The binder, a nanobody, covers a mixed surface on a DUF4154 domain-containing protein from Geobacteraceae: a loop near the start of the chain, nonpolar helix faces and a positively charged stretch running into a strand.

Target: MRRVAAGIVMLLLGYTPVYAEATEYQIKAAMLANFALFVDWPPAAFSTAESPFVACVLGEDPFGPWLKHELGERVGSRRVEIRHLEKAEDAPECHLVFICRSEQPRLKQMLTSLSKTGVLIVGESSDVTDFCRNGGMIGFVMEGRKVRFKLNANAVAKAGLKIDSKLKRVSGSTECGEGR

Starting nanobody: QVQLVESGGGSVQAGGSLRLSCAASGKLSDYYTLGWFRQAPGKEREGVAALLKLFGLTYYADSVKGRFTVSLDNAKNTVYLQMNSLKPEDTALYYCAAVDDVGIIGLRPEDFDYWGQGTQVTVSA

Structure prediction before any mutation:
């Protein structure tokens, strides 16, 4: 009886150091979950008192298990529904849209298609200034090994959304805001 | 200015529990990342656990995951590390640390600005 494959698997498991730390997308997922809590949607964004909070991932989902884990079952009194979308036109019921890095080549078109009342538009772009100029609302940026975000408060307000001042303070820079 | 003081260290037999406390003097903003580190004799200081205060995100080194829990009492300005199912390899000087930043990936000592002086944990076989 030969069990060479079993021996190899045990050696690999015993030798690989595992990162003891949150990944980029674990942190971004936690931030997304808190954006859903720190933003107030107008009542008109929901069909009924029982309508779910709909979080949409547009493009190639980088979150693995972390978005579902961090959003949990509820946002406020509403059940959470996570949808995975390939095209912006499939997002008419979304309250929060995360535009994945995979969509960078079509970002301006995506932002135009998503621009409407009651939708919080979040993305990760190598050019957060351009993201914001085209109607993006919260842009993740990496500063070395740190996850930051920039907030376009004017775009949030134009969408009929209200954002807690705590998030405005944490975002730091006004580079994503209008009037610069 | 934040100053951090650890307490609750001591000696315990394997399988036992301890709770470390880290009292902060000065106000911790909502933007702090709070961390626990440890250093065994002859080894590098290593990250154990962290709390991103604003987001309530906690994360742990794999060696302590499921055994250790970090928490914060805002009213007391105190961070806790609950350590259960302790092993001899958990023996170390444990440090509380803080940095005014919400997005730090990982538990590297160089990313943290404020440090306590440490509390000893000794776990006997």
């Amino acid at each position: 009886m030969r069990r060479v494959a079993a021996g190899i698997v045990m050696l690999l498991l015993g030798y690989t150091p595992v990162y003891a730390e949150a990944t980029e997308y674990q942190i971004k997922a936690a931030m997304l979950a808190n954006f859903a809590l720190f933003v107030d949607w107008p009542p008109a964004a929901f069909s009924t008192a029982e309508s779910p909070f709909v979080a949409c991932v547009l493009g190639e989902d980088p979150f693995g298990p972390w978005l579902k884990h961090e959003l949990g079952e509820r946002v406020g009194s509403r059940r959470v529904e996570i949808r995975h979308l390939e095209k912006a036109e499939d997002a008419p019921e979304c309250h929060l849209v995360f535009i994945c890095r995979s969509e960078q080549p079509r970002l301006k078109q995506m932002l135009t298609s998503l621009s409407k009342t009651g939708v919080l538009i979040v993305g990760e772009s190598s050019d957060v200034t351009d993201f914001c100029r085209n109607g993006g609302m919260i842009g993740f940026v990496m500063e070395g090994r740190k996850v930051r975000f920039k907030l376009n408060a004017n775009a949030v307000a134009k969408a009929g959304l209200k954002i807690d001042s705590k998030l405005k303070r944490v975002s730091g820079s006004t580079e994503c805001g209008e009037g610069r | 200015q934040v100053q951090l003081v650890e307490s609750g260290g001591g000696s315990v037999q394997a399988g036992g529990s301890l709770r470390l406390s880290c009292a902060a003097s000065g106000k911790l903003s909502d933007y702090y990342t709070l961390g626990w580190f440890r250093q065994a004799p002859g080894k590098e200081r290593e990250g154990v656990a962290a709390l991103l205060k604003l987001f309530g995100l906690t994360y742990y080194a794999d060696s302590v995951k499921g055994r250790f829990t970090v928490s914060l009492d805002n009213a007391k300005n105190t961070v806790y590390l609950q350590m259960n199912s302790l092993k001899p390899e958990d023996t170390a000087l444990y440090y509380c640390a803080a940095v005014d930043d919400v997005g730090i990936i990982g538990l590297r000592p160089e990313d943290f600005d404020y440090w306590g002086q440490g509390t000893q944990v000794t776990v006997s076989a």

Numbering is sequential along each chain. Initially, the binder's CDR1 meets target Lys166, Arg169 and Val170, CDR2 covers the region from target Glu21 to Asn34, and CDR3 runs along target Arg145 to Arg148. All structures and outcomes here are computed by a model rather than measured. Each design is compared with the parent sequence, the best so far.

## Design 1

What does Asp100Tyr/Arg108Thr do in CDR3?

Result: A predicted gain, making this the parent sequence. Binder Arg108 sat against target Arg145, and the small, neutral threonine plausibly eases that repulsion. Tyr100 grazes target Arg169, where aspartate had no lasting contact. Either replacement could be responsible.

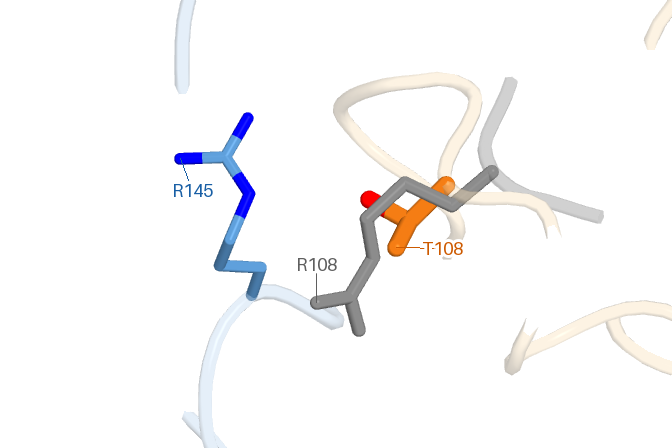
Arg108Thr beside target Arg145, with the old side chain gray, the new one orange and target residues blue. Throughout, dashed lines are the polar contacts of just the one model drawn; the description keeps to bonds found in a majority of the models.

## Design 2

How does Leu107His/Thr108Arg fare?

Result: It ranks lower. Binder position 107 loses its backbone hydrogen bond and packing with target Ala20, and Arg108 again crowds target Arg145. A new salt bridge from binder Asp111 to that arginine apparently cannot compensate.

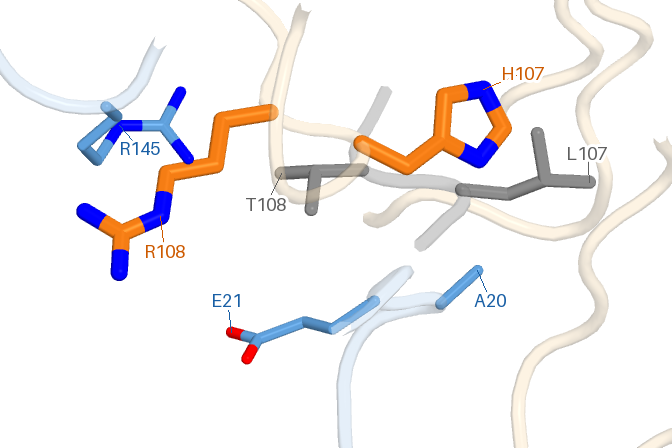
Leu107His/Thr108Arg with target Ala20, Glu21 and Arg145.

## Design 3

What follows from Tyr59His/Ile105Met, spanning CDR2 and CDR3?

Result: Binding is less likely, by the model. Met105 keeps isoleucine's backbone bonds and reaches target Thr23 and Ile27. The smaller His59 bonds to target Ala22 but leaves Ala20, which also loses its bond to binder Leu107. A looser hold on this loop may explain the drop.

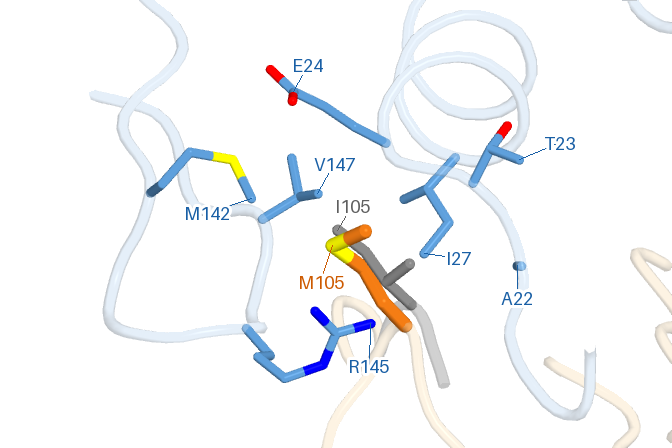
Ile105Met among target Ala22, Thr23, Glu24, Ile27, Arg145 and Val147.

## Design 4

Where does Val102Phe/Leu107His/Asp111Glu rank?

Result: Below the parent sequence. Phe102 extends beyond target Val170 to Met31 and Phe149, but His107 loses the backbone bond to target Ala20, and Glu111 lacks aspartate's salt bridge to target Lys146. Added nonpolar contact seems not to repay those losses.

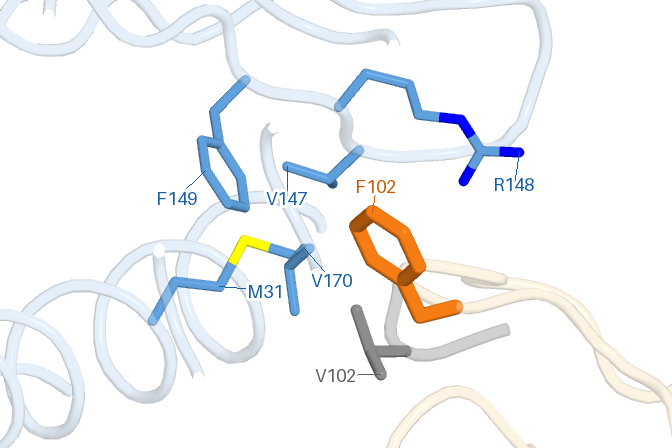
Val102Phe near target Met31, Arg148, Phe149 and Val170.

## Design 5

What happens with Leu52Met/Phe55Val/Asp101Arg?

Result: A large predicted loss, with no reliable pose. Binder Asp101 paired with target Lys146 and Arg148, which would probably repel arginine. Valine also offers less surface than Phe55 laid against target Ala30, Met31 and Asn34.

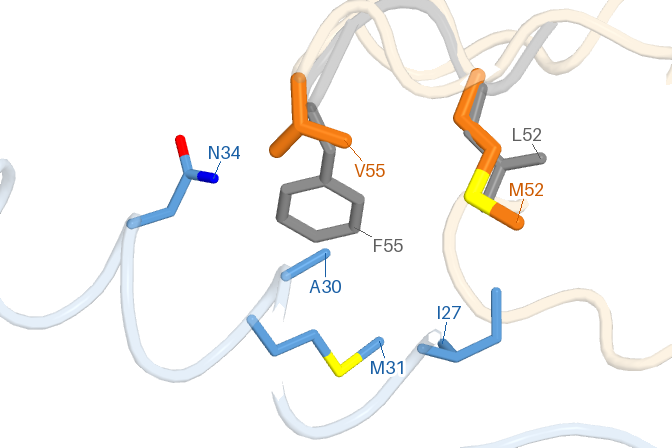
Phe55Val and Leu52Met laid onto the parent's pose, near target Ile27, Ala30, Met31 and Asn34.

## Design 6

How does Phe55Lys/Gly106Glu/Thr108Arg compare?

Result: It ranks higher and becomes the parent sequence. Lys55 trades phenylalanine's helix contacts for target Ala33 and a hydrogen bond to the Glu70 backbone. Glu106, where glycine only skimmed the surface, meets target Tyr19 and forms a salt bridge with Arg145, despite the nearby Glu21. Binder Arg108 now stays clear of the target, which may make its charge tolerable.

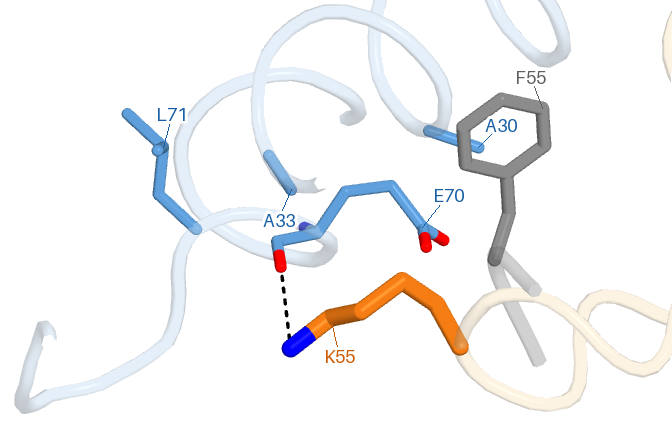
Phe55Lys, with the old binder laid onto the new pose, near target Ala30, Ala33, Glu70 and Leu71.

## Design 7

What does Val102Phe/Leu107His do to this parent?

Result: It is much less likely to bind, by the model. Phe102 touches target Met31 and Val170, as valine did, and His107 adds a hydrogen bond to target Ala20. Binder Leu57 leaves target Ile27, but the contacts hardly explain so large a fall.

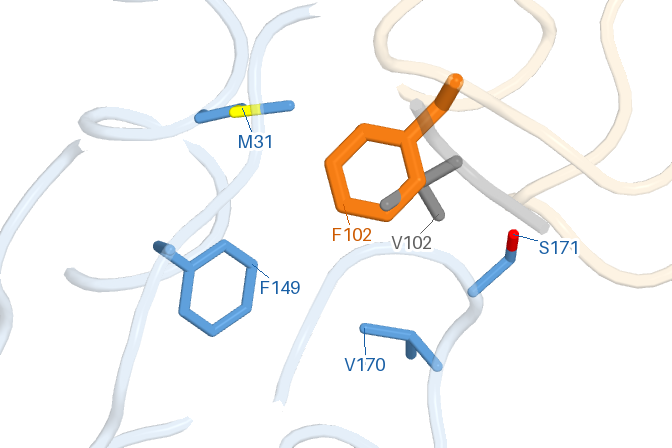
Val102Phe near target Met31, Phe149, Val170 and Ser171.

## Design 8

What comes of Tyr31His/Asp111Arg?

Result: It ranks far lower, and the model cannot place it with confidence. Binder Tyr31 lay against target Lys166 and Val170, and histidine is smaller. Arg111 replaces a salt bridge to target Lys146 with a probable repulsion.

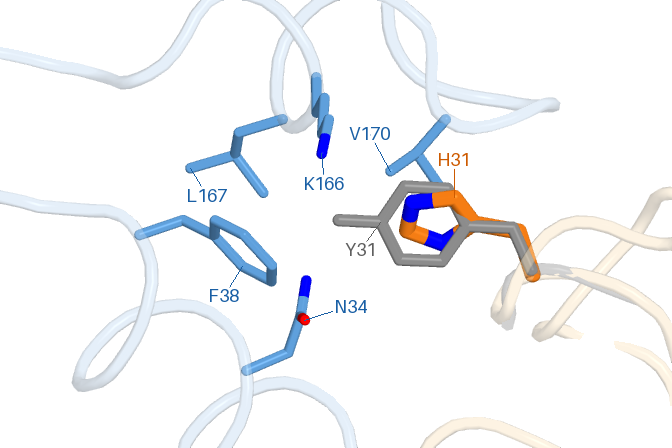
Tyr31His laid onto the parent's pose, near target Asn34, Phe38, Lys166 and Val170.

## Design 9

How does the model judge Leu54Thr/Ile105Leu?

Result: As a steep predicted loss, with the pose uncertain. Binder Leu54 rested on target Asn34, while Ile105 bonded to the backbones of target Ala22 and Arg145. Isoleucine's branching favors an extended backbone and may suit that pairing, though the shorter Thr54 could also be responsible.

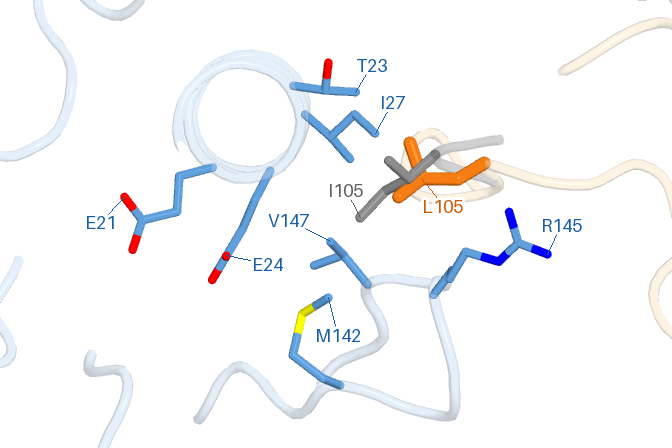
Ile105Leu among target Glu24, Ile27, Arg145 and Val147.

## Design 10

What is the effect of Tyr59Arg/Ile105His?

Result: The ranking drops sharply, and no dependable pose emerges. Binder Tyr59 covered target Ala20 to Ala22, and Ile105 nestled against target Val147. More polar side chains may fit these partly nonpolar spots poorly.

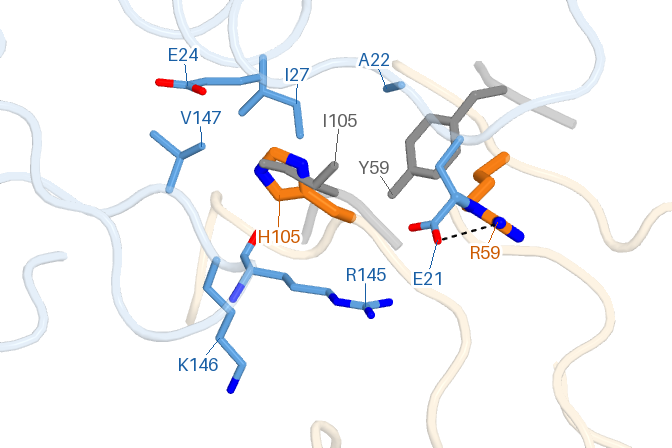
Ile105His and Tyr59Arg near target Glu21, Ala22, Glu24, Arg145 and Val147.

## Design 11

Where does Tyr31Phe/Asp101Ser/Gly103Tyr land?

Result: Far below the parent sequence, without a trustworthy pose. Phe31 drops a hydroxyl, and Ser101 removes the charge paired with target Arg148. Binder Gly103 bonded backbone to backbone with target Val147, a close approach that may leave no room for a ring.

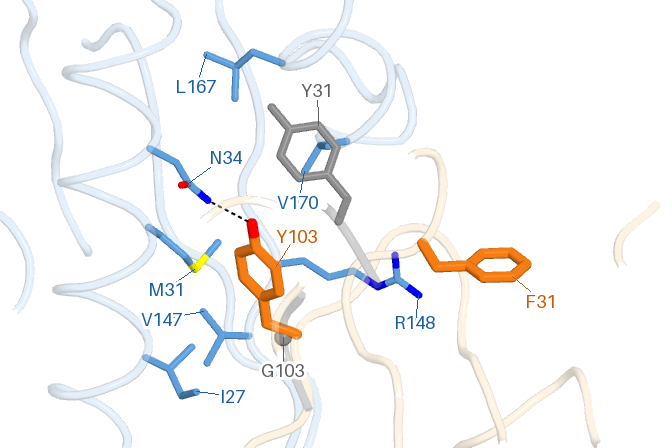
Gly103Tyr and Tyr31Phe near target Met31, Asn34, Val147, Arg148 and Val170.

## Design 12

What about Lys55Phe/Gly103Gln?

Result: Binding becomes far less likely, by the model, and placement is unresolved. Phenylalanine cannot make lysine's hydrogen bond to target Glu70, but earlier parents accommodated it. Suspicion therefore leans toward Gln103 crowding target Val147.

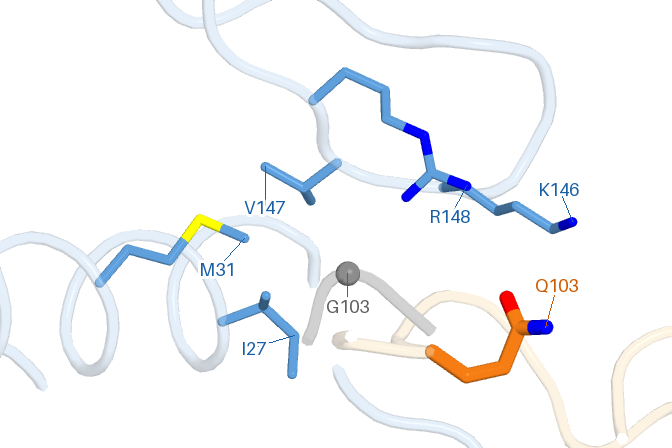
Gly103Gln laid onto the parent's pose, near target Ile27, Met31, Val147 and Arg148.

## Design 13

What does Leu107His/Asp111Glu do?

Result: It brings a predicted gain and is carried forward. His107 keeps leucine's contacts with target Ala20 and adds a hydrogen bond, while Glu111 preserves the salt bridge to target Lys146. Binder Gly47 shifts its backbone bond from target Ala20 to Val18. Design 7 had His107 on the same parent, suggesting that Phe102 hurt there, Glu111 helps here, or both.

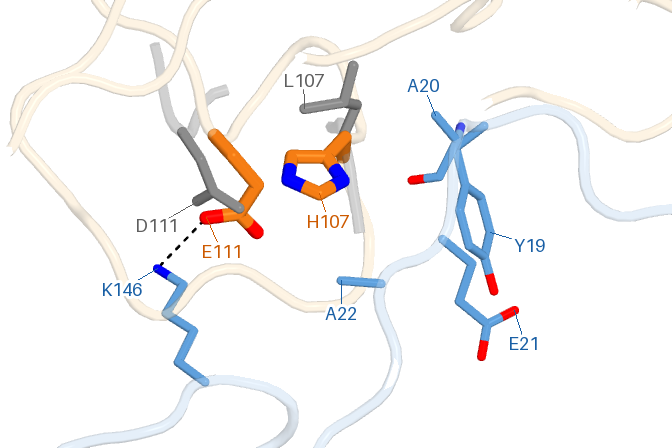
Leu107His/Asp111Glu with target Tyr19, Ala20, Glu21 and Lys146.

## Design 14

How does Tyr31Phe/Tyr59Arg/Ile104Val fare?

Result: It ranks much lower, with no convincing pose. In the parent, binder Tyr31 hydrogen-bonds to target Asn34 and the Lys166 backbone, and phenylalanine lacks the hydroxyl for this. Arg59 removes a ring lying on target Glu21, Ala22 and Gln26. Binder Ile104 made only glancing contacts.

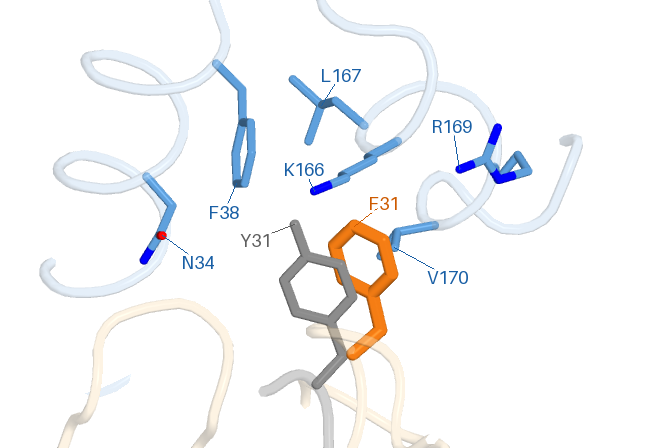
Tyr31Phe among target Asn34, Phe38, Lys166, Arg169 and Val170.

## Design 15

What follows from Tyr59Trp/Gly103Pro/Ile105Arg?

Result: A heavy predicted loss, leaving the pose in doubt. Proline lacks the amide hydrogen that binder Gly103 could offer target Val147. Arg105 would bring positive charge beside target Arg145, and Trp59 adds bulk against the target loop.

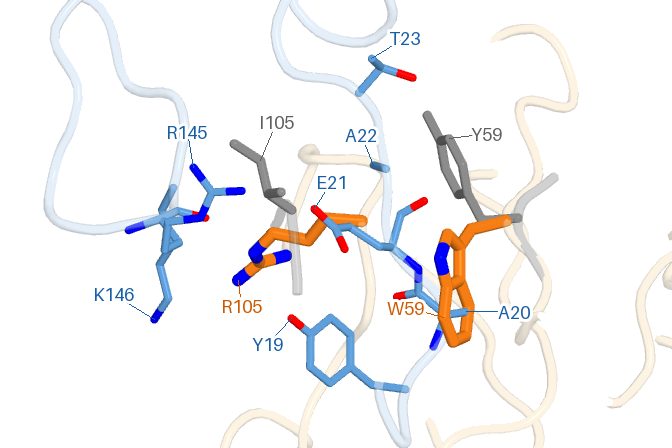
Ile105Arg and Tyr59Trp laid onto the parent's pose, near target Ala20, Glu21, Ala22 and Arg145.

## Design 16

How does Ile104Phe/Arg108Asp compare?

Result: It falls far down the ranking and cannot be placed reliably. Binder Ile104 lightly touched target Ala22, Ile27, Arg145 and Lys146, a space perhaps too narrow for phenylalanine. Asp108 gives up the long side chain that lay on target Tyr19.

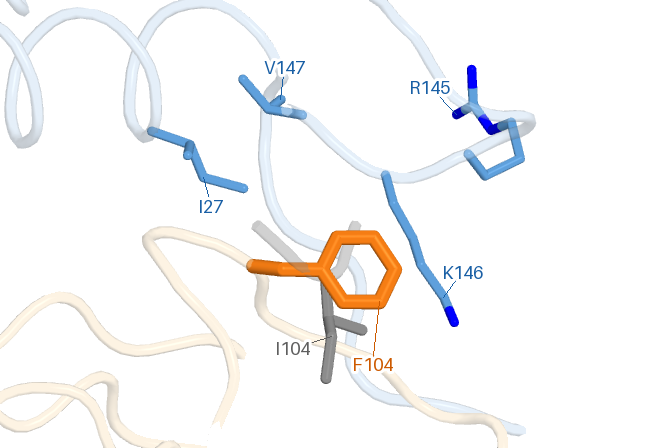
Ile104Phe laid onto the parent's pose, near target Ile27, Arg145, Lys146 and Val147.

## Design 17

What happens with Glu106Tyr/Glu111Gln?

Result: The model finds binding much less likely and settles on no firm pose. The binder's two glutamates paired with target Arg145 and Lys146 respectively. Neutral replacements cannot form these salt bridges, a plausible cause.

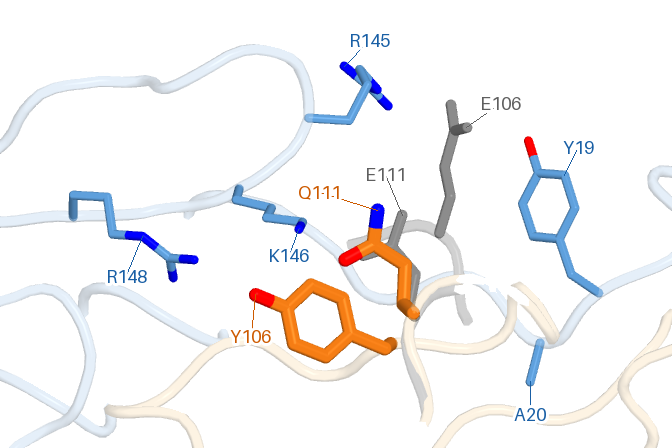
Glu111Gln and Glu106Tyr laid onto the parent's pose, near target Tyr19, Arg145 and Lys146.

## Design 18

What does Tyr31Trp/Arg108Thr do?

Result: It ranks far lower. Trp31 reaches target Phe38 and Leu167 but loses tyrosine's hydrogen bonds to Asn34 and Lys166. Thr108, part of the gain in design 1, now forfeits contact with target Tyr19. Either loss could matter.

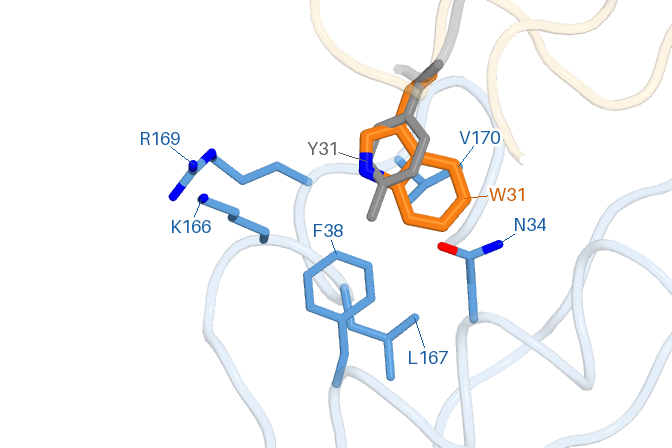
Tyr31Trp among target Asn34, Phe38, Lys166, Leu167 and Val170.

## What this target wants

Design 13 is the best overall, ranking far above the start with a confidently modelled interface. It carries Phe55Lys/Asp100Tyr/Gly106Glu/Leu107His/Asp111Glu.

Final nanobody: QVQLVESGGGSVQAGGSLRLSCAASGKLSDYYTLGWFRQAPGKEREGVAALLKLKGLTYYADSVKGRFTVSLDNAKNTVYLQMNSLKPEDTALYYCAAVYDVGIIEHRPEEFDYWGQGTQVTVSA

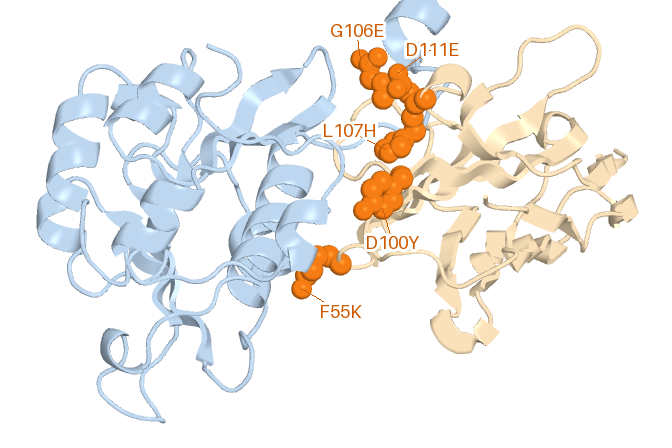
The whole final complex, with the target pale blue, the binder pale orange and side chains that differ from the start as orange spheres.

Replacements always came in groups, so preferences at single positions are inferences. The predictions favor a CDR3 that pairs backbones with the target: Gly103 with target Val147, Ile105 with target Ala22 and Arg145, and His107 with target Ala20. They also favor acids at binder positions 101, 106 and 111, facing target Arg148, Arg145 and Lys146 respectively.

Around this core, the favored binder has Tyr31 hydrogen-bonding to target Asn34 and Lys166, Lys55 reaching target Glu70, Tyr59 covering target Glu21 and Ala22, and Tyr100 meeting target Arg169 and Ser171.

The predictions argue against neutralizing or reversing the binder's three acids, adding any side chain at 103, putting phenylalanine at 102 or 104, and replacing Tyr31, Tyr59 or Ile105, even with similar residues.